# A minibinder for an archaeal methylated-DNA–protein-cysteine methyltransferase

The starting design is a 63-residue minibinder that lays two helices against the methylated-DNA–protein-cysteine methyltransferase of a Nitrososphaeria archaeon. All structures and binding effects here are computed estimates that experiments would have to confirm.

Target sequence: MQCFNFLYRDVQIGIVLKERKVYLDVLKSWLSRLTIVCNNEGIIVVSFKSTEQVSKELLSKGFTIIKSTDNELLLEAKKQLTEYLSGWRRGFNLPLNIKGTDFQLNVWKEAMKIPYGETISYSELASRIGSPRASRAAGAALASNPTVIIVPCHRVIRKSGDLGGFSGKLGIKRKLLVLERHGRHSVIN

Starting binder: QRRRKLTKKEREKREEEMFKLFEKIYKKVSKLAEKHGLSPEEQHKKLIELMEVFDELREGYLQ

In silico complex, binder last:
Amino acid sequence: MQCFNFLYRDVQIGIVLKERKVYLDVLKSWLSRLTIVCNNEGIIVVSFKSTEQVSKELLSKGFTIIKSTDNELLLEAKKQLTEYLSGWRRGFNLPLNIKGTDFQLNVWKEAMKIPYGETISYSELASRIGSPRASRAAGAALASNPTVIIVPCHRVIRKSGDLGGFSGKLGIKRKLLVLERHGRHSVIN
Amino acid sequence: QRRRKLTKKEREKREEEMFKLFEKIYKKVSKLAEKHGLSPEEQHKKLIELMEVFDELREGYLQ
Repeated sequence: MQCFNFLYRDVQIGIVLKERKVYLDVLKSWLSRLTIVCNNEGIIVVSFKSTEQVSKELLSKGFTIIKSTDNELLLEAKKQLTEYLSGWRRGFNLPLNIKGTDFQLNVWKEAMKIPYGETISYSELASRIGSPRASRAAGAALASNPTVIIVPCHRVIRKSGDLGGFSGKLGIKRKLLVLERHGRHSVIN
Repeated sequence: QRRRKLTKKEREKREEEMFKLFEKIYKKVSKLAEKHGLSPEEQHKKLIELMEVFDELREGYLQ
């Protein structure tokens, strides 16, 4: 019964069900601490927010959080993020299980097409998703990006060259663009 | 306590100076890691160590 229900549940329930258990870990990095969350289907969160903030948001949505240092998908995500933060990796090979409106998903999918080391404007992004007058809404969708870096919202900037999102710190967006400007030519394929 | 607070313009100038230093450090570490064949993990570890020192200096410079 358990094996049969598990297989049946994975096929039917995994597609329709919103999994309640998620695994959470932290990646220490030179850029910022990253909170990383996944379930059995893919990466759900990569965030600069604290573990406490991410946990509160997930708990409010009814998730059960399992802190794990040995979950295989989180280990692979941490490996690929480490490679990226070292300038060795330009793209990611990770399953994503992110949710949003159709508009948000379209924005995030188009952002993922922006090549490493390149940038486009918010208006160009809006044009690419077939909604050329929706650049402000595209910006809002990018601000709601659940998986920073993997969905590269940092590659979208204002036409003026203004990065937007520069805080009182050196600005994570500026550092990511510097990283990509100086990434290795010879990279992990 | 004894020190005069930085104006907004003074802080912004020092932030920009620190950003330029960050870019120089990142670029040099990348080149040295490539020259010496460091793994991504080894390079990342060195960047963490350097950025901890860098962040301490930055905080002092911006105070």

The binder's first helix follows the target helix that carries Arg174, Val178 and His182. Its second helix reaches the target's Ser86 and Trp88. Side chains from both helices gather around the target's Trp30, which sits in a loop.

## Y26M

Binder Tyr26, in the first helix, packs against the target's Trp30, Leu179 and His182. With methionine there, the design ranks far lower than the start and has no reliable pose. In this setting, a flexible chain may be a poor substitute for the broad ring.

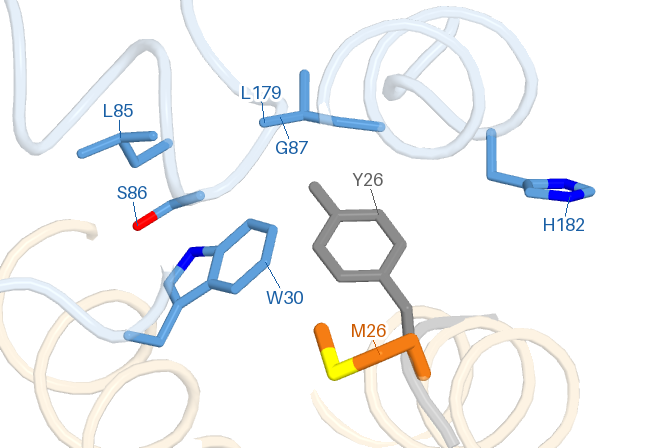
Y26M overlaid on the earlier pose near target Trp30, Leu179 and His182, with the old side chain gray, the new one orange and target residues blue. Throughout, dashed lines are the polar contacts of just the one model drawn; a bond that most other predictions lack is treated as absent in the text.

## F19Y + E23R + S30P + P40G

In the binder's first helix, Phe19 touches target Leu170, Arg174 and Val178, Glu23 forms a salt bridge with Arg181 and a hydrogen bond with His182, and Ser30 grazes His182 and Arg184. Binder Pro40, in the second helix, meets target Glu83, Ser86 and Trp88.

Predicted affinity is far lower, and no convincing complex emerges. Placing arginine opposite the target's Arg181 and putting proline inside a helix are both plausible causes, but their effects cannot be separated.

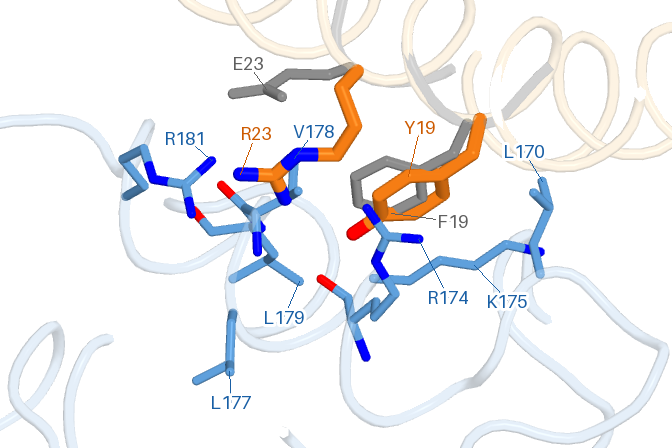
F19Y and E23R overlaid on the earlier pose near target Arg174, Val178 and Arg181.

## Q43T

Binder Gln43, in the second helix, hydrogen-bonds to the target's Trp88, Arg184 and Ser86 backbone. Threonine is predicted to boost binding, and this design becomes the running best.

Thr43 keeps only the packing against target Ser86, while binder Glu34 gains hydrogen bonds to the backbone of target His185 and Ser186. The shorter side chain may let this end of the interface settle differently.

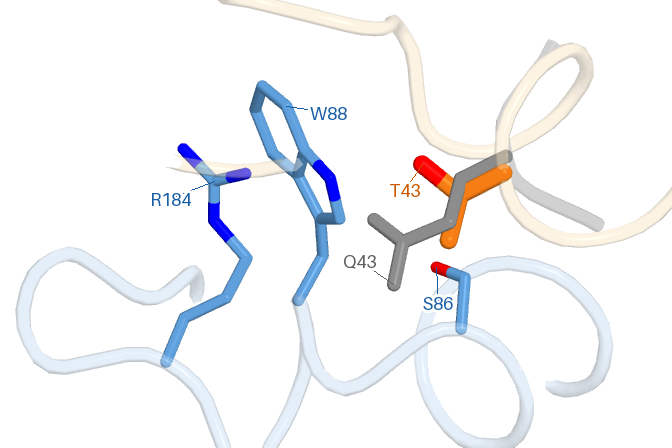
Q43T beside target Ser86, Trp88 and Arg184.

## E16N + A33G + L47Q + I48M

Binder Glu16 forms a salt bridge with target Arg174, and binder Ala33 just brushes Arg184. In the second helix, Leu47 and Ile48 lie against target Trp30, with Ile48 also touching Ser29. The design scores below the running best.

Asn16 hydrogen-bonds to target Arg174, Gly33 has no lasting contact, Gln47 hydrogen-bonds to Trp30, and Met48 extends to Lys28. Binder Tyr26 gains a hydrogen bond to the target's Leu85 backbone, but Glu34 loses its bonds to the target backbone. That loss, a helix-weakening glycine or added polarity beside the tryptophan could each contribute.

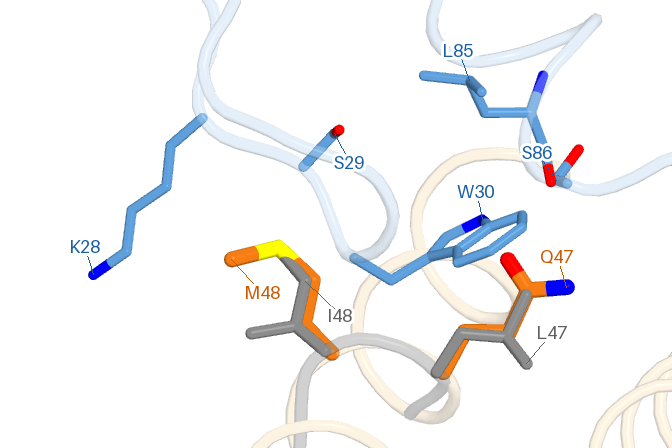
L47Q and I48M near target Lys28, Ser29 and Trp30.

## F19W + E23K + A33W + P40T

Binder Phe19 now rests on target Arg174, Lys175 and Val178, while Glu23 pairs with Arg181. Binder Ala33 skims target Arg184, and Pro40 contacts Glu83 and Trp88.

These changes are predicted to diminish binding sharply, leaving no dependable pose. A positive charge again faces the target's Arg181, though crowding by the tryptophans is also possible.

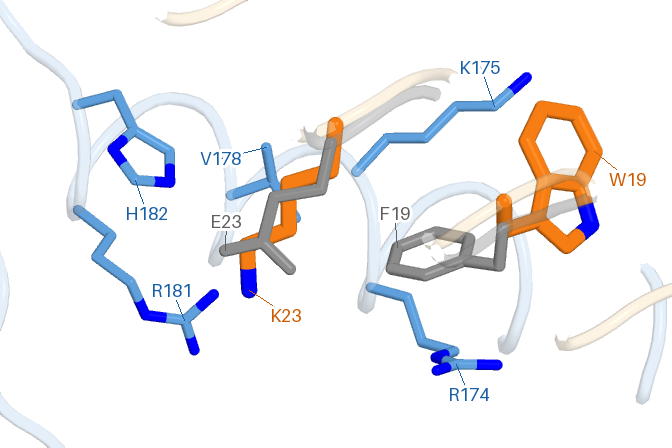
F19W and E23K overlaid on the earlier pose near target Arg174, Val178 and Arg181.

## I48M

Binder Ile48 packs against target Ser29 and Trp30. Methionine alone leaves predicted affinity about the same, so isoleucine stays. Met48 touches the same residues, suggesting that either hydrophobic shape serves and that this change is unlikely to explain the earlier combination's decline on its own.

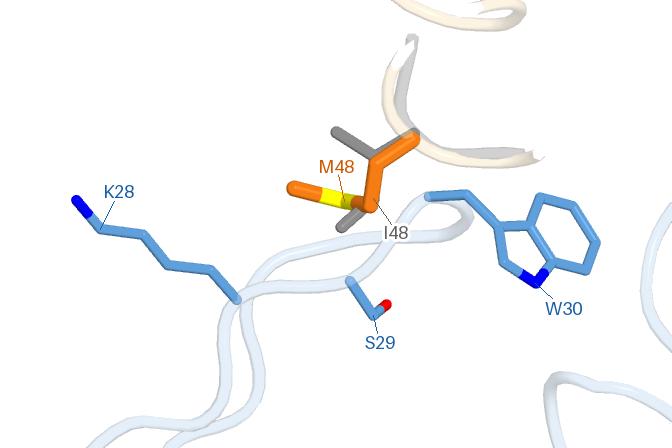
I48M beside target Lys28, Ser29 and Trp30.

## F22E + Y26F + E34L + H44Y

Binder Phe22, Tyr26 and His44 all touch target Trp30. Phe22 also meets Lys175 and Val178, Tyr26 meets Val178, Leu179 and His182, and His44 meets Ser29 and Thr82. Binder Glu34 packs on target Arg184 and bonds to the backbone just beyond it.

The design ranks far lower, with no trustworthy placement on the target. Glu22 brings charge into a largely hydrophobic patch and Leu34 cannot make side-chain hydrogen bonds, but neither is tested alone.

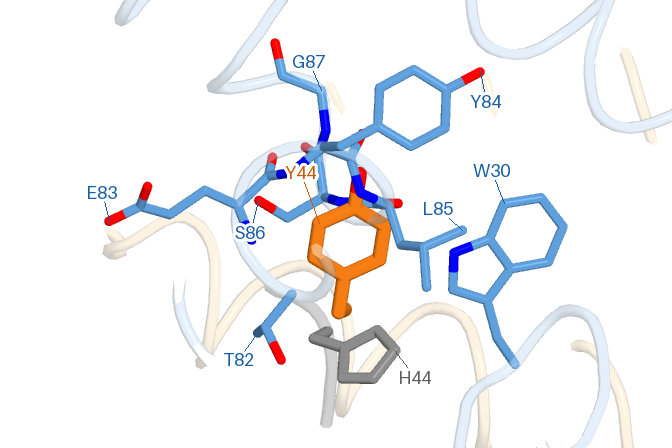
H44Y overlaid on the earlier pose near target Trp30, Thr82 and Leu85.

## Y26Q + S30A + L38M + D55N

Binder Tyr26 lies against target Trp30, Val178, Leu179 and His182, and binder Ser30 now hydrogen-bonds to the His182 backbone. Leu38, in the binder's loop, lightly touches target Trp88 and Arg184, while binder Asp55 grazes Lys175.

Predicted affinity is much lower, and the pose is uncertain. Polar glutamine among hydrophobic neighbours is a reasonable suspect, although the other changes may contribute.

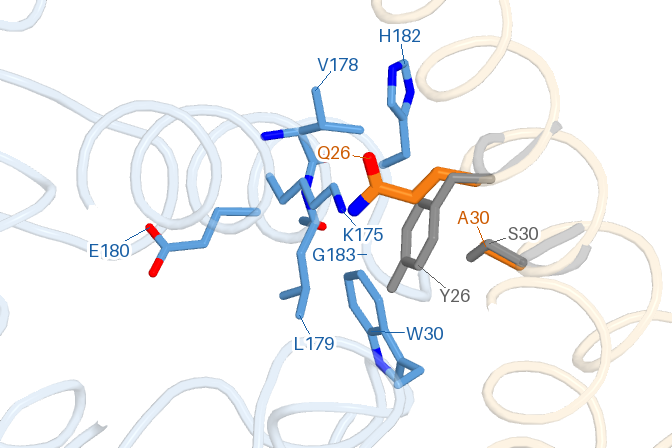
Y26Q and S30A overlaid on the earlier pose near target Trp30, Leu179 and His182.

## S30I

The binder's Ser30 hydrogen-bonds to the backbone of target His182. With isoleucine, the design scores above the running best and replaces it, carrying Q43T along.

Ile30 gives up the hydrogen bond and packs against target Arg184. Arginine has a long nonpolar stem, and covering it may be worth more than a polar bond that competes with water.

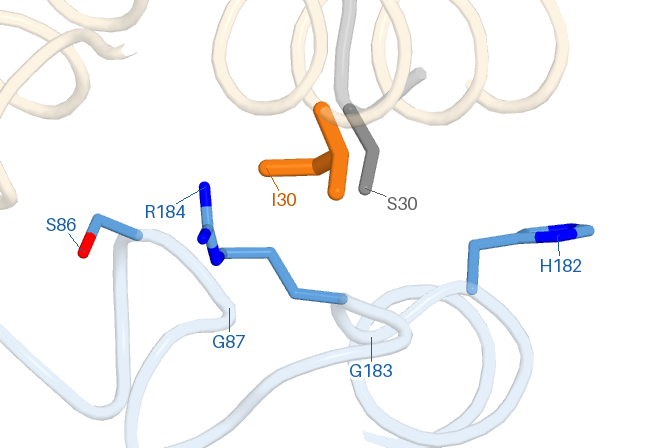
S30I beside target His182, Gly183 and Arg184.

## F19Y + I30L + A33Q + P40E

Binder Phe19 contacts target Arg174, Lys175 and Val178. Binder Ile30 packs on target Arg184, Ala33 brushes it, and Pro40 lies against Glu83 and Trp88. The design scores far below the running best.

Tyr19 trades target Val178 for Gly171, Leu30 shifts to His182, and Gln33 reaches Trp88. Binder Asp55 gains a salt bridge with target Lys175, but Glu34 loses its contacts and Glu40 sits close to the target's Glu83. Charge repulsion and the lost packing on Arg184 may both matter.

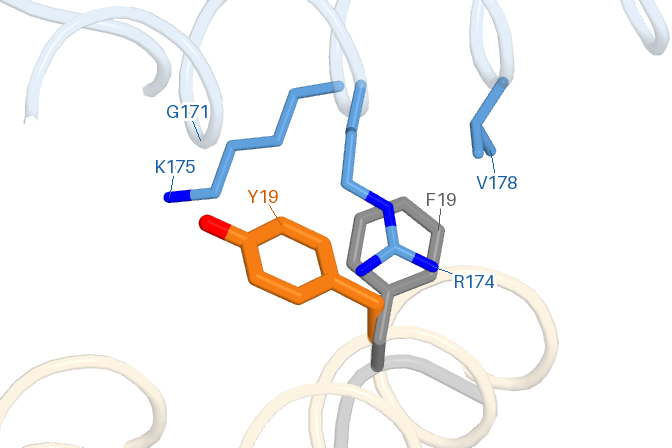
F19Y near target Gly171, Arg174, Lys175 and Val178.

## F19A

Binder Phe19 covers target Arg174, Lys175 and Val178. Trimming it to alanine gives a design that ranks about level, and the running best stays.

Ala19 touches target Leu170 and Arg174, while binder Phe22 and Phe54 also pick up Leu170. These contacts may compensate for the missing ring.

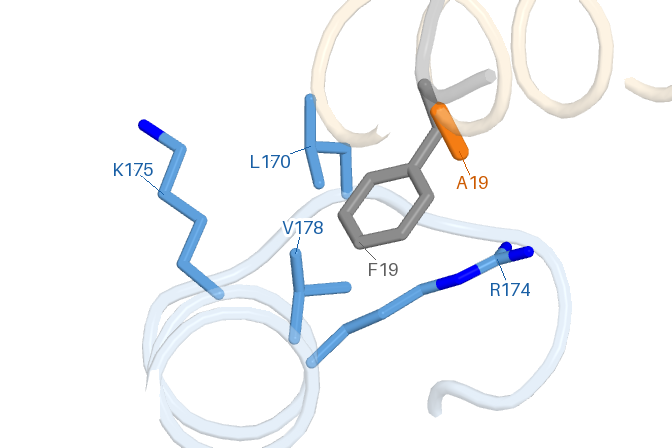
F19A near target Leu170, Arg174, Lys175 and Val178.

## L47M

Binder Leu47 rests against target Trp30. Methionine makes little difference to predicted binding, so leucine remains. Met47 keeps the same contact, consistent with a site that accepts more than one hydrophobic shape.

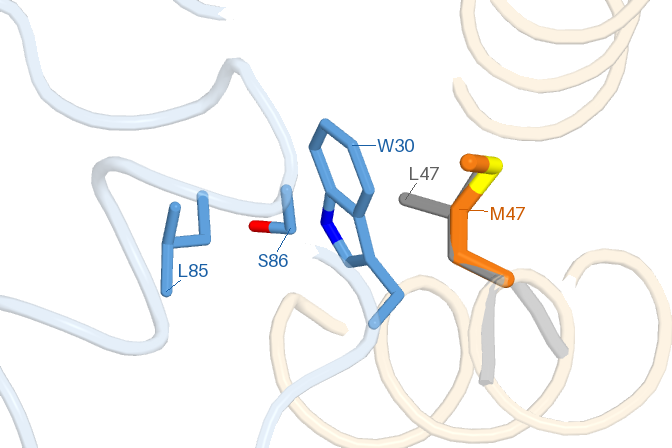
L47M near target Trp30, Leu85 and Ser86.

## F19A + Y26M + L47M + M51F

Binder Phe19 lies along target Arg174, Lys175 and Val178. Binder Tyr26, Leu47 and Met51 surround target Trp30, with Tyr26 also touching Leu179 and His182. Predicted affinity is higher, and all these changes enter the running best.

Ala19 touches target Leu170 and Arg174. Met26 packs on Trp30, Val178 and Leu179, Met47 on Trp30 and Ser86, and Phe51 on Trp30. Elsewhere, binder Phe22 gains packing on target Leu170, Glu23 on Arg181 and Ile30 on His182. Binder His44 leaves target Trp30, and Glu34 loses its bond to His185.

Y26M alone fares badly in the starting design, and F19A and L47M are individually neutral. Methionine at position 26 therefore seems to depend on its surroundings, which now also include Thr43 and Ile30. The group may repack together, and no single change can take the credit.

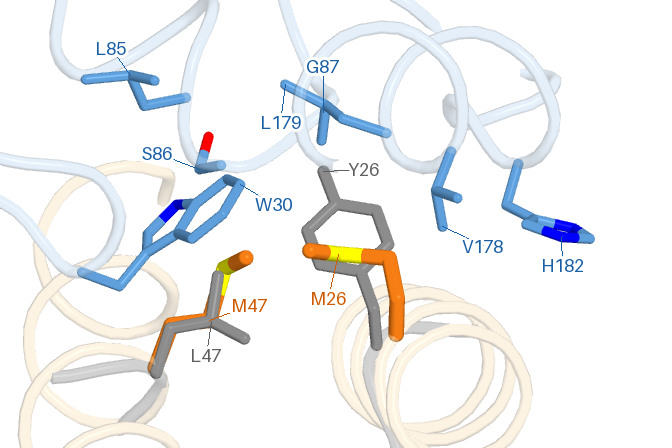
Y26M and L47M near target Trp30, Ser86, Val178 and Leu179.

## E16G

Binder Glu16 forms a salt bridge with target Arg174. With glycine, predicted affinity is essentially unchanged, and glutamate is kept. Gly16 only skims target Ser167 and Gly168, so this salt bridge appears to add little.

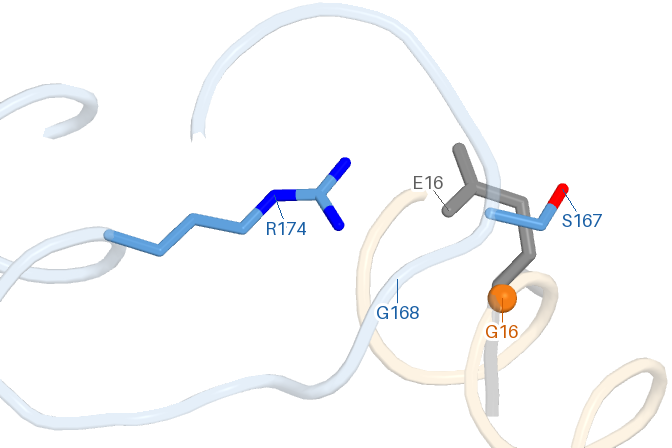
E16G near target Ser167, Gly168 and Arg174.

## F51I

Binder Phe51 packs against target Trp30. The isoleucine design scores about even with the running best, which stands. Ile51 still touches the tryptophan, though binder Met26 loses target Leu179. An aromatic ring seems unnecessary at position 51.

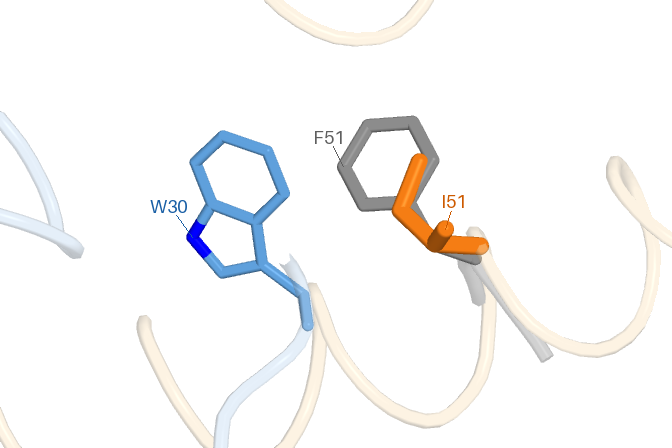
F51I beside target Trp30.

## A19G

Binder Ala19 touches target Leu170 and Arg174. Glycine ranks about the same and is not carried forward. Gly19 makes only faint contact with those residues, further suggesting that this side chain contributes little.

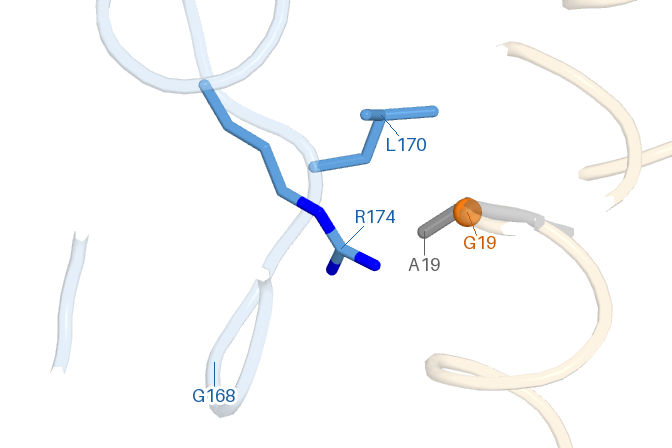
A19G near target Gly168, Leu170 and Arg174.

## M26Q + E34D + P40L + R58K

Binder Met26 packs on target Trp30, Val178 and Leu179. Binder Glu34 touches target Arg184, Pro40 meets Glu83 and Trp88, and Arg58 grazes Leu170. Together the changes are predicted to diminish binding greatly.

Gln26 hydrogen-bonds to the target's Leu179 backbone but leaves Trp30. Asp34 forms a salt bridge with target Arg184, Leu40 adds Thr82, and Lys58 approaches the like-charged Lys175. Binder His44 gains a bond to the target's Lys28 backbone, while Glu23 and Ile30 lose packing on His182. The new polar bonds apparently fail to offset the lost packing and possible repulsion.

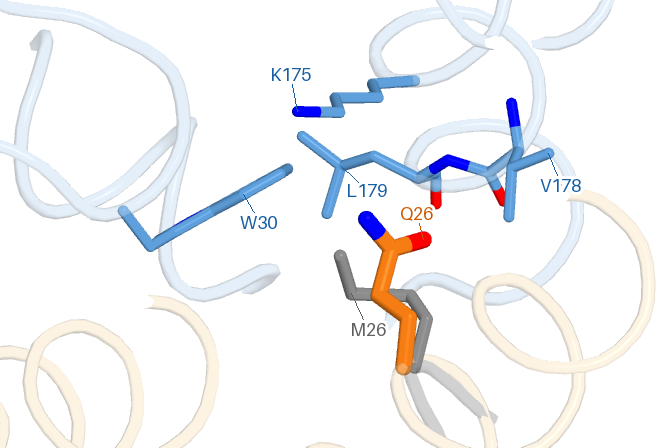
M26Q near target Trp30, Val178 and Leu179.

## M26K

Binder Met26 sits among target Trp30, Val178 and Leu179. With lysine, the design ranks far lower and yields no credible pose. Lysine is similar in length to methionine, so the likely cost is its charge, placed in a hydrophobic patch near the target's Lys175.

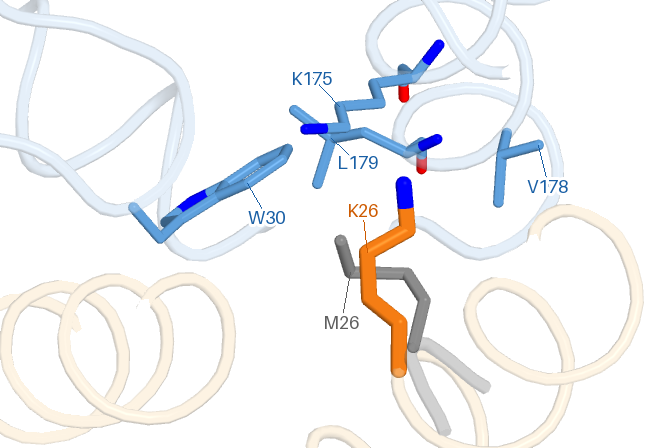
M26K overlaid on the earlier pose near target Trp30, Lys175, Val178 and Leu179.

## The final design

The best design overall carries F19A + Y26M + S30I + Q43T + L47M + M51F. It ranks far higher than the start, and its interface is predicted with confidence.

Final binder: QRRRKLTKKEREKREEEMAKLFEKIMKKVIKLAEKHGLSPEETHKKMIELFEVFDELREGYLQ

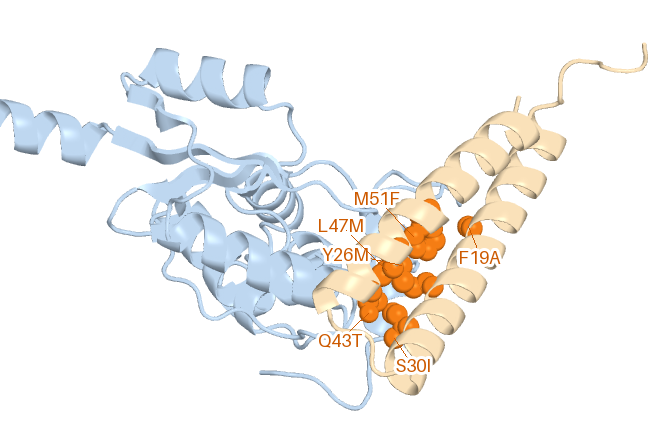
The whole final complex, with the target pale blue, the binder pale orange and side chains that differ from the start as orange spheres.

## What the target wants from a binder

The predictions favor a hydrophobic cluster around the target's Trp30, Val178 and Leu179, supplied by binder positions 22, 26, 47, 48 and 51. Positions 47, 48 and 51 each accept more than one nonpolar side chain, and phenylalanine is retained at 22. Position 26 is the most sensitive: tyrosine suits the starting design, methionine suits the final one, and lysine is strongly disfavored. Both designs with glutamine there also rank far lower, though they carry other changes.

Toward the target's Ser86 and Arg184, the predictions favor threonine at binder position 43 and isoleucine at 30, even though each gives up hydrogen bonds. Binder positions 16 and 19 appear to carry little, since each tolerates glycine.

Binder Glu23, opposite target Arg181 and His182, is worth keeping, as are Glu34 and Pro40, although that evidence comes only from combined changes. With the same caution, the predictions argue against positive charge facing the target's Arg181 or Lys175, negative charge beside its Glu83, and proline or added polar groups that could disturb the first helix or the hydrophobic cluster.